# Substitutions in a nanobody modelled against Pyrobaculum aerophilum MoaC

The target is the probable cyclic pyranopterin monophosphate synthase (MoaC) of Pyrobaculum aerophilum.

Target sequence: MIVDISKKPDVFRYARASANADVKKCNTAVAAKAATVASRYLPFLHPLPLSATAWCKDGKFYVEGIAHWQTGVEMDVLFGVLVGLLGSGAVKIENLRVEIKQKQTTPPIIENVNTSEAPITREGDLVASAYGRMKVVNLDIVKNPVEKGHPIYAAQTAAALNAKRLCELLGGPCPSVQHFKIEIITSDSVEVRTFIKARDITPAPEALFSAGVALLTIWDMIKKYEKDENGQYPYTYISELHLD

Starting nanobody, numbered sequentially along the chain: EVQLVESGGGLVQPGGSLTLSCAASGFTFSRYELAWYRQAPGKKRELVAYINEGGNIVYMKSVKGRFTISRDNAKNSVYLQMNSLRAEDTAVYYCAAMIGNDFIDYWGQGTLVTVSS

Computed backbone of the complex, before any changes:
Amino acid sequence: MIVDISKKPDVFRYARASANADVKKCNTAVAAKAATVASRYLPFLHPLPLSATAWCKDGKFYVEGIAHWQTGVEMDVLFGVLVGLLGSGAVKIENLRVEIKQKQTTPPIIENVNTSEAPITREGDLVASAYGRMKVVNLDIVKNPVEKGHPIYAAQTAAALNAKRLCELLGGPCPSVQHFKIEIITSDSVEVRTFIKARDITPAPEALFSAGVALLTIWDMIKKYEKDENGQYPYTYISELHLD
Amino acid sequence: EVQLVESGGGLVQPGGSLTLSCAASGFTFSRYELAWYRQAPGKKRELVAYINEGGNIVYMKSVKGRFTISRDNAKNSVYLQMNSLRAEDTAVYYCAAMIGNDFIDYWGQGTLVTVSS
């Protein structure tokens, strides 16, 4: 279910997300673009007119966004960081989190920064596996149906669909997926493992992407239970996402 | 003017029961999701129980099976029945109202529950 927001007023919604990754060049153009279309990939996000900016500094990749709209933008900017890092060649991503989200009556200032593009190249094996871990406050909620549906089943479906769609965001040739498998385990955290076989082009980015999408889908479905009294996520984040 | 006013707090023995009430005014109550939060001394405020506009309920693990949240749209009120109380349930309890996946729109001022051992 996409939650009914028809009664919420338009206000300025701001969020900034970040992750740690060791990349040589930051693909901030891809990140900013991905944030603006996140609702096409994360199945329960409301579409909104997002303005987004991305940058990297000191081993961290950042996306911030603003919309004058009825819903928050934190999931959109998280998605932007994920895709931007994959478009920058990241194979290990740590601490993908919301740094801050805000609701305000006056527009926040988002400074234009220089955008950068990197050529997207694909080298690697035709079989890839990825692992992801997300910390959550309310692990029991993940195991049961919520208002939007069952978080685990929704995440499995979203990941499978998105395993074939990363190249829409990155450009270039797409892997021909021959097999996709996902496992989601709820231990002391939410853990995901993806496995992809492809014909001609390494699916390593897609293994990471589908794992990240699974975790972000779960996060989106449970996020109202994860917020603190100030609407922030101090204890909810993707702690690691990497190739096996 | 929006108001959420909690009542029903007090001193109770371990194993005892209390019912908290939260009376709302100044907004269309039936369209809001309601929640109870609590804050123990020196701790961060935490979610206790949640009820949406359609009556779907979520409990935190620490209170599941002991606490019951309910709402009465005709009286613009949300309730927390607390049974089998424990010392760790000692906290200020807050009523909260929100729509969708956004910030808490309104907070009450809180009511103190003390479980003395």

All structures here are predicted, and every binding outcome is computed from their interfaces rather than measured.

(1) Asn101Tyr, in CDR3, ranks worse than the starting design, which remains the reference. The binder's Asn101 rests against target Lys223 and forms a backbone hydrogen bond with target Lys227. The tyrosine variant cannot be placed reliably on the target, so its contacts are unknown, but a bulky aromatic ring may be a poor match for this site.

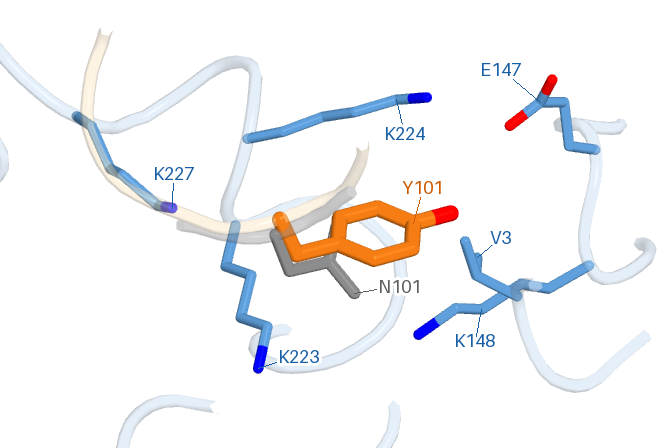
Asn101Tyr is shown with the old side chain in gray, the new one in orange and target residues, including Lys223 and Lys227, in blue. Each close-up shows one of several predicted models, with close polar atoms joined by dashes; the text goes by what most predictions agree on, which may be fewer bonds.

(2) Tyr50Gln, in CDR2, is computed to be unfavorable and is dropped. Tyr50 lies against target Lys224 and Tyr225, whereas the glutamine variant has no dependable modelled position. The ring probably offers the lysine's hydrocarbon stem and the target tyrosine a broad surface that a flexible amide cannot supply.

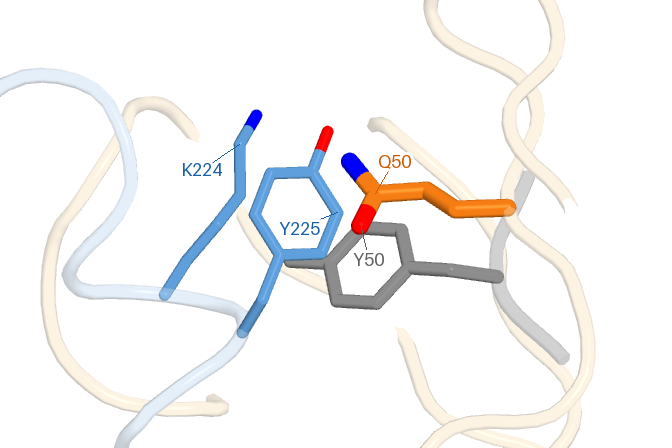
Tyr50Gln is shown beside target Lys224 and Tyr225.

(3) With Asn101Glu, computed binding goes up sharply, and this variant becomes the reference. Glutamate retains the packing against target Lys223 and the backbone hydrogen bond to Lys227, while adding contact with target Val3 and salt bridges to Lys148 and Lys223. It also comes near the target's acidic Glu147 and Asp220, but attraction to the lysines appears to outweigh that repulsion.

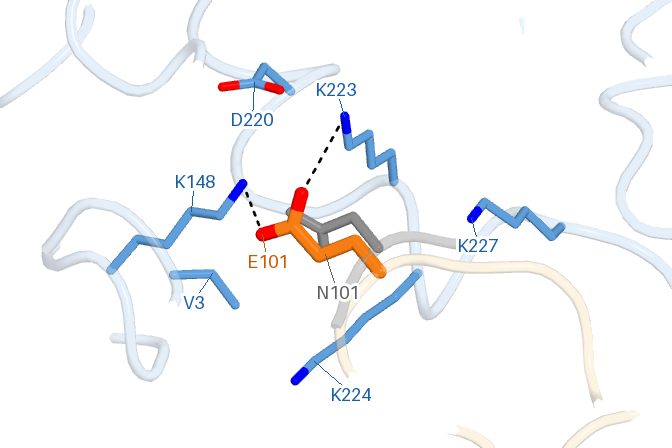
Asn101Glu is shown among target Val3, Lys148, Asp220, Lys223, Lys224 and Lys227.

(4) Arg31Asp, in CDR1, ranks better and is carried forward. Arginine holds a positive charge close to target Lys7, while aspartate sits against the same lysine and forms a salt bridge. Turning a repulsion into an attraction is the likely source of the gain.

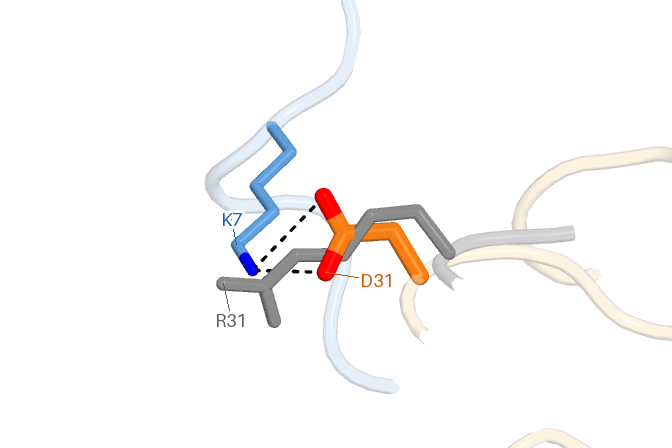
Arg31Asp is shown next to target Lys7.

(5) Glu101Arg is computed to be strongly unfavorable, so glutamate stays. In the reference, Glu101 pairs with target Lys148 and touches Val3, Lys223 and Lys224. The arginine variant yields no trustworthy arrangement of the complex. A positive side chain would plausibly be repelled by these lysines, which fits glutamate also outranking neutral asparagine and tyrosine here.

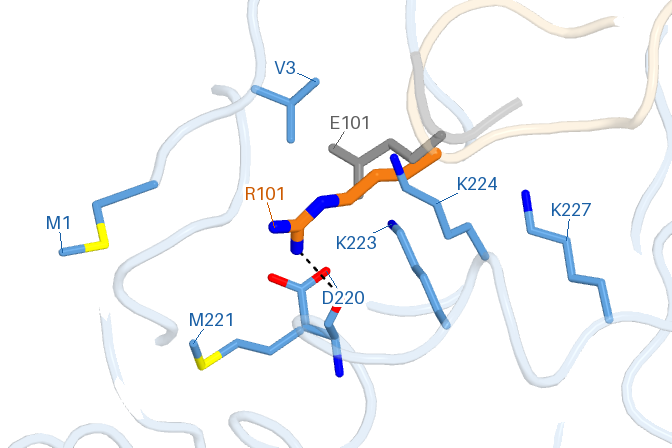
Glu101Arg is shown with target residues including Val3, Asp220, Lys223 and Lys224.

(6) Asp102Lys, at the next CDR3 position, ranks far worse and is not kept. Asp102 forms salt bridges with target Lys8 and Arg13 and a backbone hydrogen bond with Lys227. With lysine, the binder's placement is too uncertain to assign contacts. Reversing the charge presumably removes the bridges and sets like charges against each other.

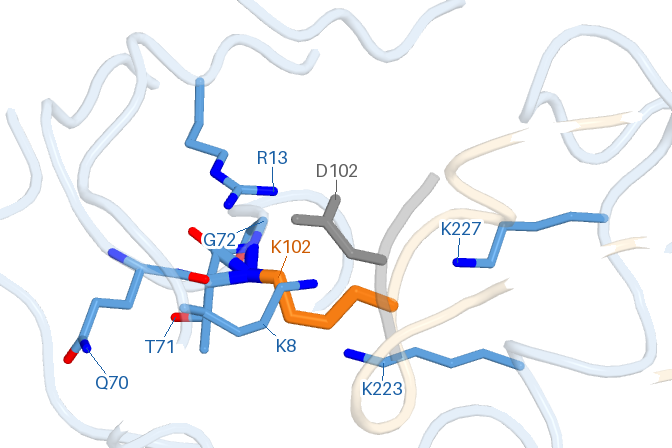
Asp102Lys is shown with target residues including Lys8, Arg13 and Lys227.

(7) Ile99Leu, in CDR3, leaves computed binding about level, and the reference keeps isoleucine. Both isomers lie against target Lys8, consistent with their similar size and nonpolar character. In the framework, binder Lys44 gains contact with target Tyr235, and binder Lys64 forms a salt bridge with target Asp140 as binder Lys61 loses touch with it, to no evident net effect.

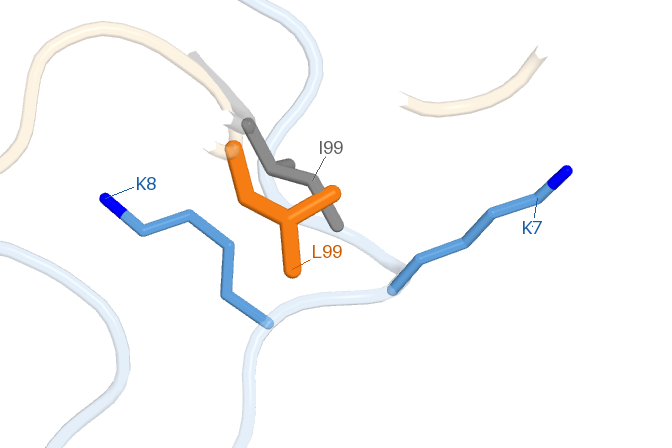
Ile99Leu is shown beside target Lys7 and Lys8.

(8) Ile99Met is computed to be favorable and enters the reference. Methionine touches target Lys7 as well as Lys8, suggesting that its longer, unbranched chain reaches surface that isoleucine and leucine miss. Nearby backbone hydrogen bonds also change: binder Gly100 gains one to target Lys8, and binder Asp102 loses its bond to target Lys227.

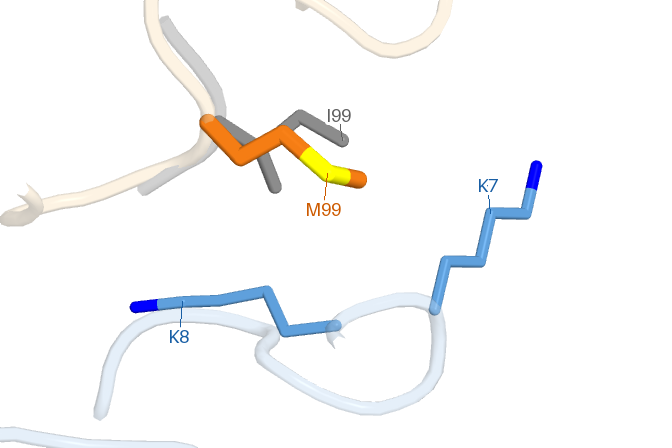
Ile99Met is shown beside target Lys7 and Lys8.

(9) With Gly100Trp, in CDR3, computed binding goes down, and glycine is retained. Tryptophan preserves the backbone hydrogen bond to target Lys8 and adds contacts with Val3, Glu147 and Lys224. The binder's neighboring Glu101 loses its packing against target Val3 and Lys223, although it gains a salt bridge to Lys223 and contact with Lys224. These mixed changes do not clearly explain the result; the loop may need glycine's small size or backbone freedom.

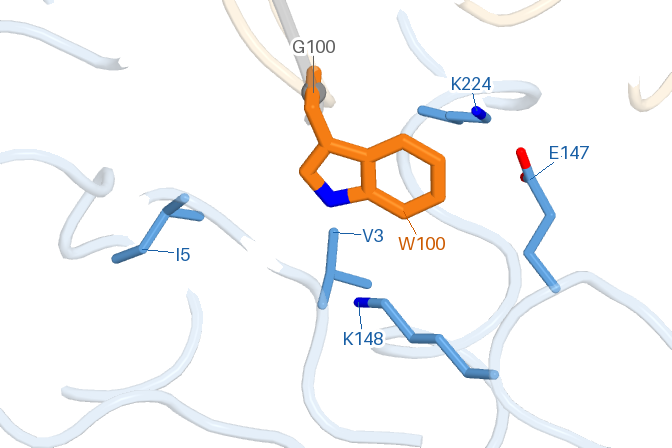
Gly100Trp is shown among target Val3, Ile5, Glu147, Lys148 and Lys224.

(10) Glu33Ser, in CDR1, ranks about the same and is not adopted. Glu33 forms a salt bridge with target Lys224 but lies near the like charge of target Glu147. Serine only grazes Lys224, so the lost attraction and the relieved repulsion may roughly cancel. New contacts to that lysine from binder Tyr50 and Met98 could also compensate.

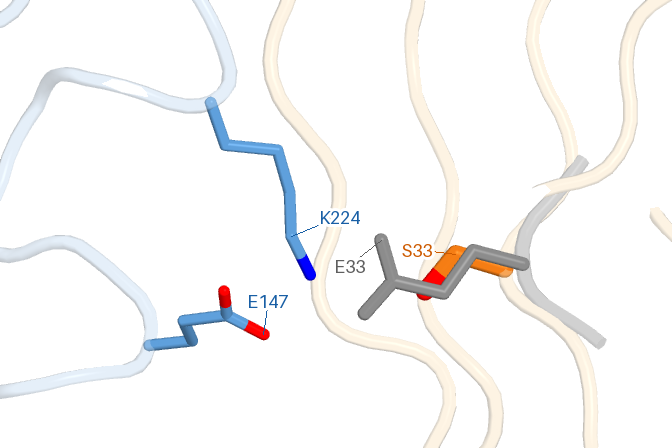
Glu33Ser is shown with target Glu147 and Lys224.

(11) Asn56Leu, in CDR2, is computed to be unfavorable, leaving the reference unchanged. Both side chains sit against target Glu147, so the direct contacts do not settle the cause. A polar amide may be a better neighbor for that carboxylate than leucine is. In the variant, binder Glu53 also lies near target Glu147, which could add repulsion.

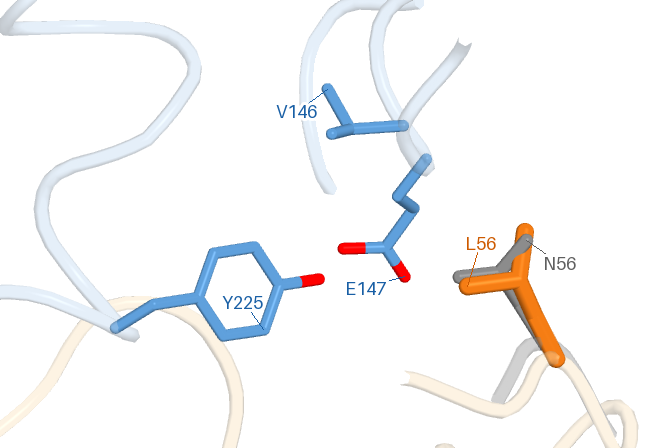
Asn56Leu is shown with target Val146, Glu147 and Tyr225.

(12) Glu33Asp ranks slightly better and is carried forward. The shorter acid keeps the salt bridge to target Lys224 and, in this model, is no longer close to target Glu147, which may account for the small gain. In addition, binder Glu101 picks up contact with target Lys224, and binder Asp102 regains its backbone hydrogen bond to target Lys227.

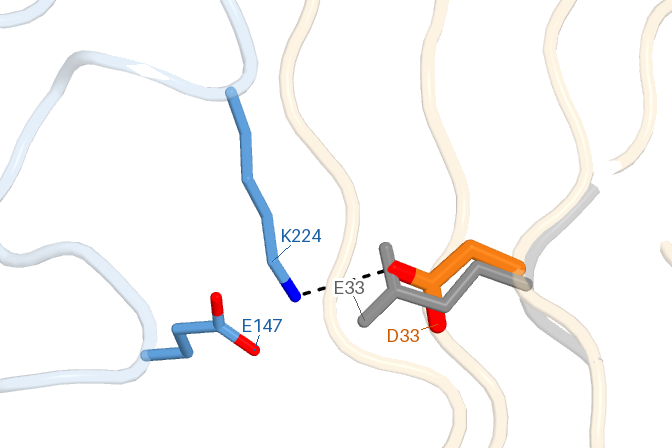
Glu33Asp is shown with target Glu147 and Lys224.

(13) Met98Gln, in CDR3, raises computed binding and joins the reference. Methionine has no consistent contact with the target, and glutamine only brushes target Lys224 and Lys227, so direct contacts explain little. The effect may come through loop shape, since backbone hydrogen bonds appear from binder Met99 to target Lys8 and from binder Glu101 to target Lys227. The gain comes even though binder Asp102 loses a salt bridge to target Lys103 and binder Asp33 now lies near target Glu147.

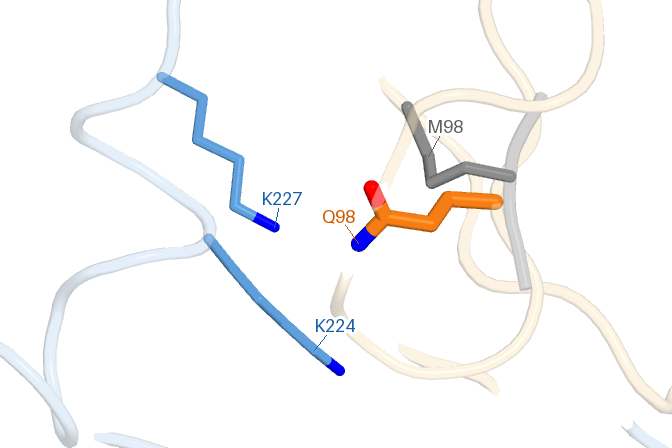
Met98Gln is shown near target Lys224 and Lys227.

(14) With Asp33Tyr, computed binding goes down steeply, and aspartate stays. Tyrosine gives up the salt bridge to target Lys224, instead pressing against that lysine and target Glu147 and hydrogen bonding to the latter. Because serine lacks the bridge at little cost in an earlier reference, the ring's bulk is the more likely problem. The loss of framework contacts with target Tyr235 and Asp140 suggests that it shifts how the nanobody sits.

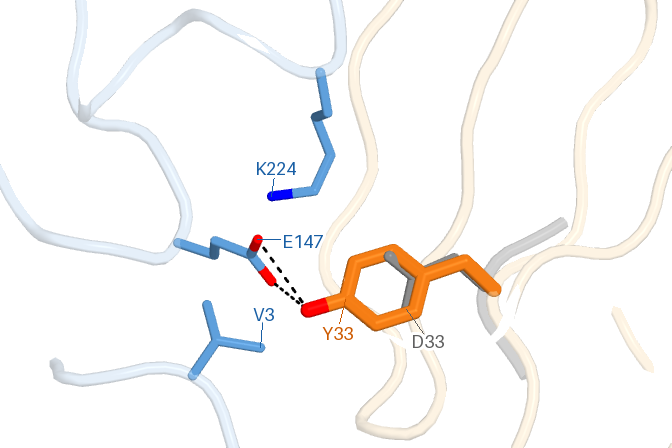
Asp33Tyr is shown with target Val3, Glu147 and Lys224.

(15) Phe103Arg, in CDR3, ranks far worse and is set aside. The binder's phenylalanine nestles against target Lys101, Gln102, Lys103 and Gly231. Arginine loses this packing and brings a positive charge near target Lys103. Both changes probably contribute, and a new salt bridge between binder Arg45 and target Glu229 does not rescue the variant.

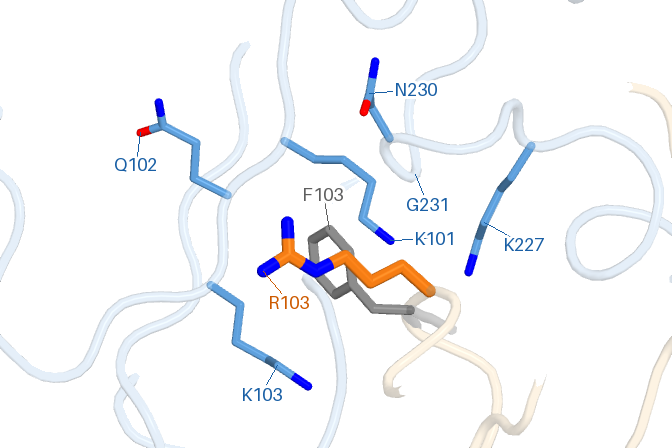
Phe103Arg is shown with target residues including Lys101, Gln102, Lys103 and Gly231.

The best design overall is variant 13, which carries Arg31Asp/Glu33Asp/Met98Gln/Ile99Met/Asn101Glu. It ranks far better than the starting design, and its interface is predicted with confidence.

Final sequence: EVQLVESGGGLVQPGGSLTLSCAASGFTFSDYDLAWYRQAPGKKRELVAYINEGGNIVYMKSVKGRFTISRDNAKNSVYLQMNSLRAEDTAVYYCAAQMGEDFIDYWGQGTLVTVSS

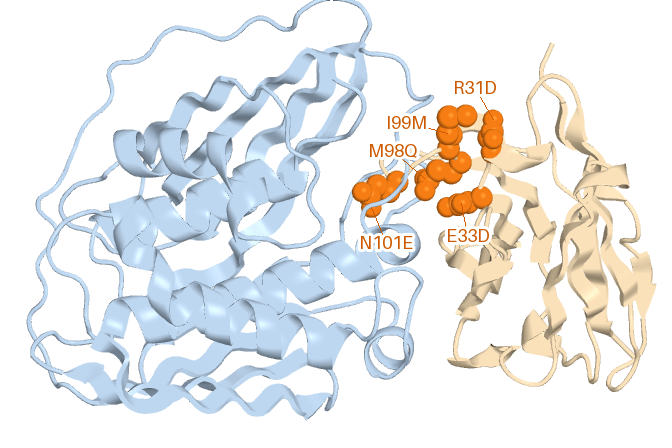
The whole final complex is shown with the target in pale blue, the binder in pale orange and the side chains that differ from the start as orange spheres.

The predictions favor a binder that meets this lysine-rich surface with well-placed acids. In CDR3, binder Glu101 pairs with target Lys148 and Lys223, and binder Asp102 with target Lys8 and Arg13. In CDR1, binder Asp31 pairs with target Lys7. Binder position 33, facing target Lys224 and Glu147, accepts serine or glutamate and slightly prefers aspartate.

Around these charges, the models favor aromatic packing from binder Tyr50 against target Lys224 and Tyr225, and from binder Phe103 against the target stretch from Lys101 to Lys103. Among the binder residues compared, they prefer flexible methionine at 99, glycine at 100 and polar amides at 56 and 98. Binder Asp105 and framework residues such as Leu47 and Trp107 also contact the target, but no variant tests them.

The changes to avoid, by these predictions, are positive charge at binder positions 31, 101, 102 and 103, large rings at 33, 100 and 101, loss of the ring at 50 or 103, and leucine at 56. Added contact alone does not ensure better computed binding, as both Trp100 and Tyr33 touch more of the target yet rank worse.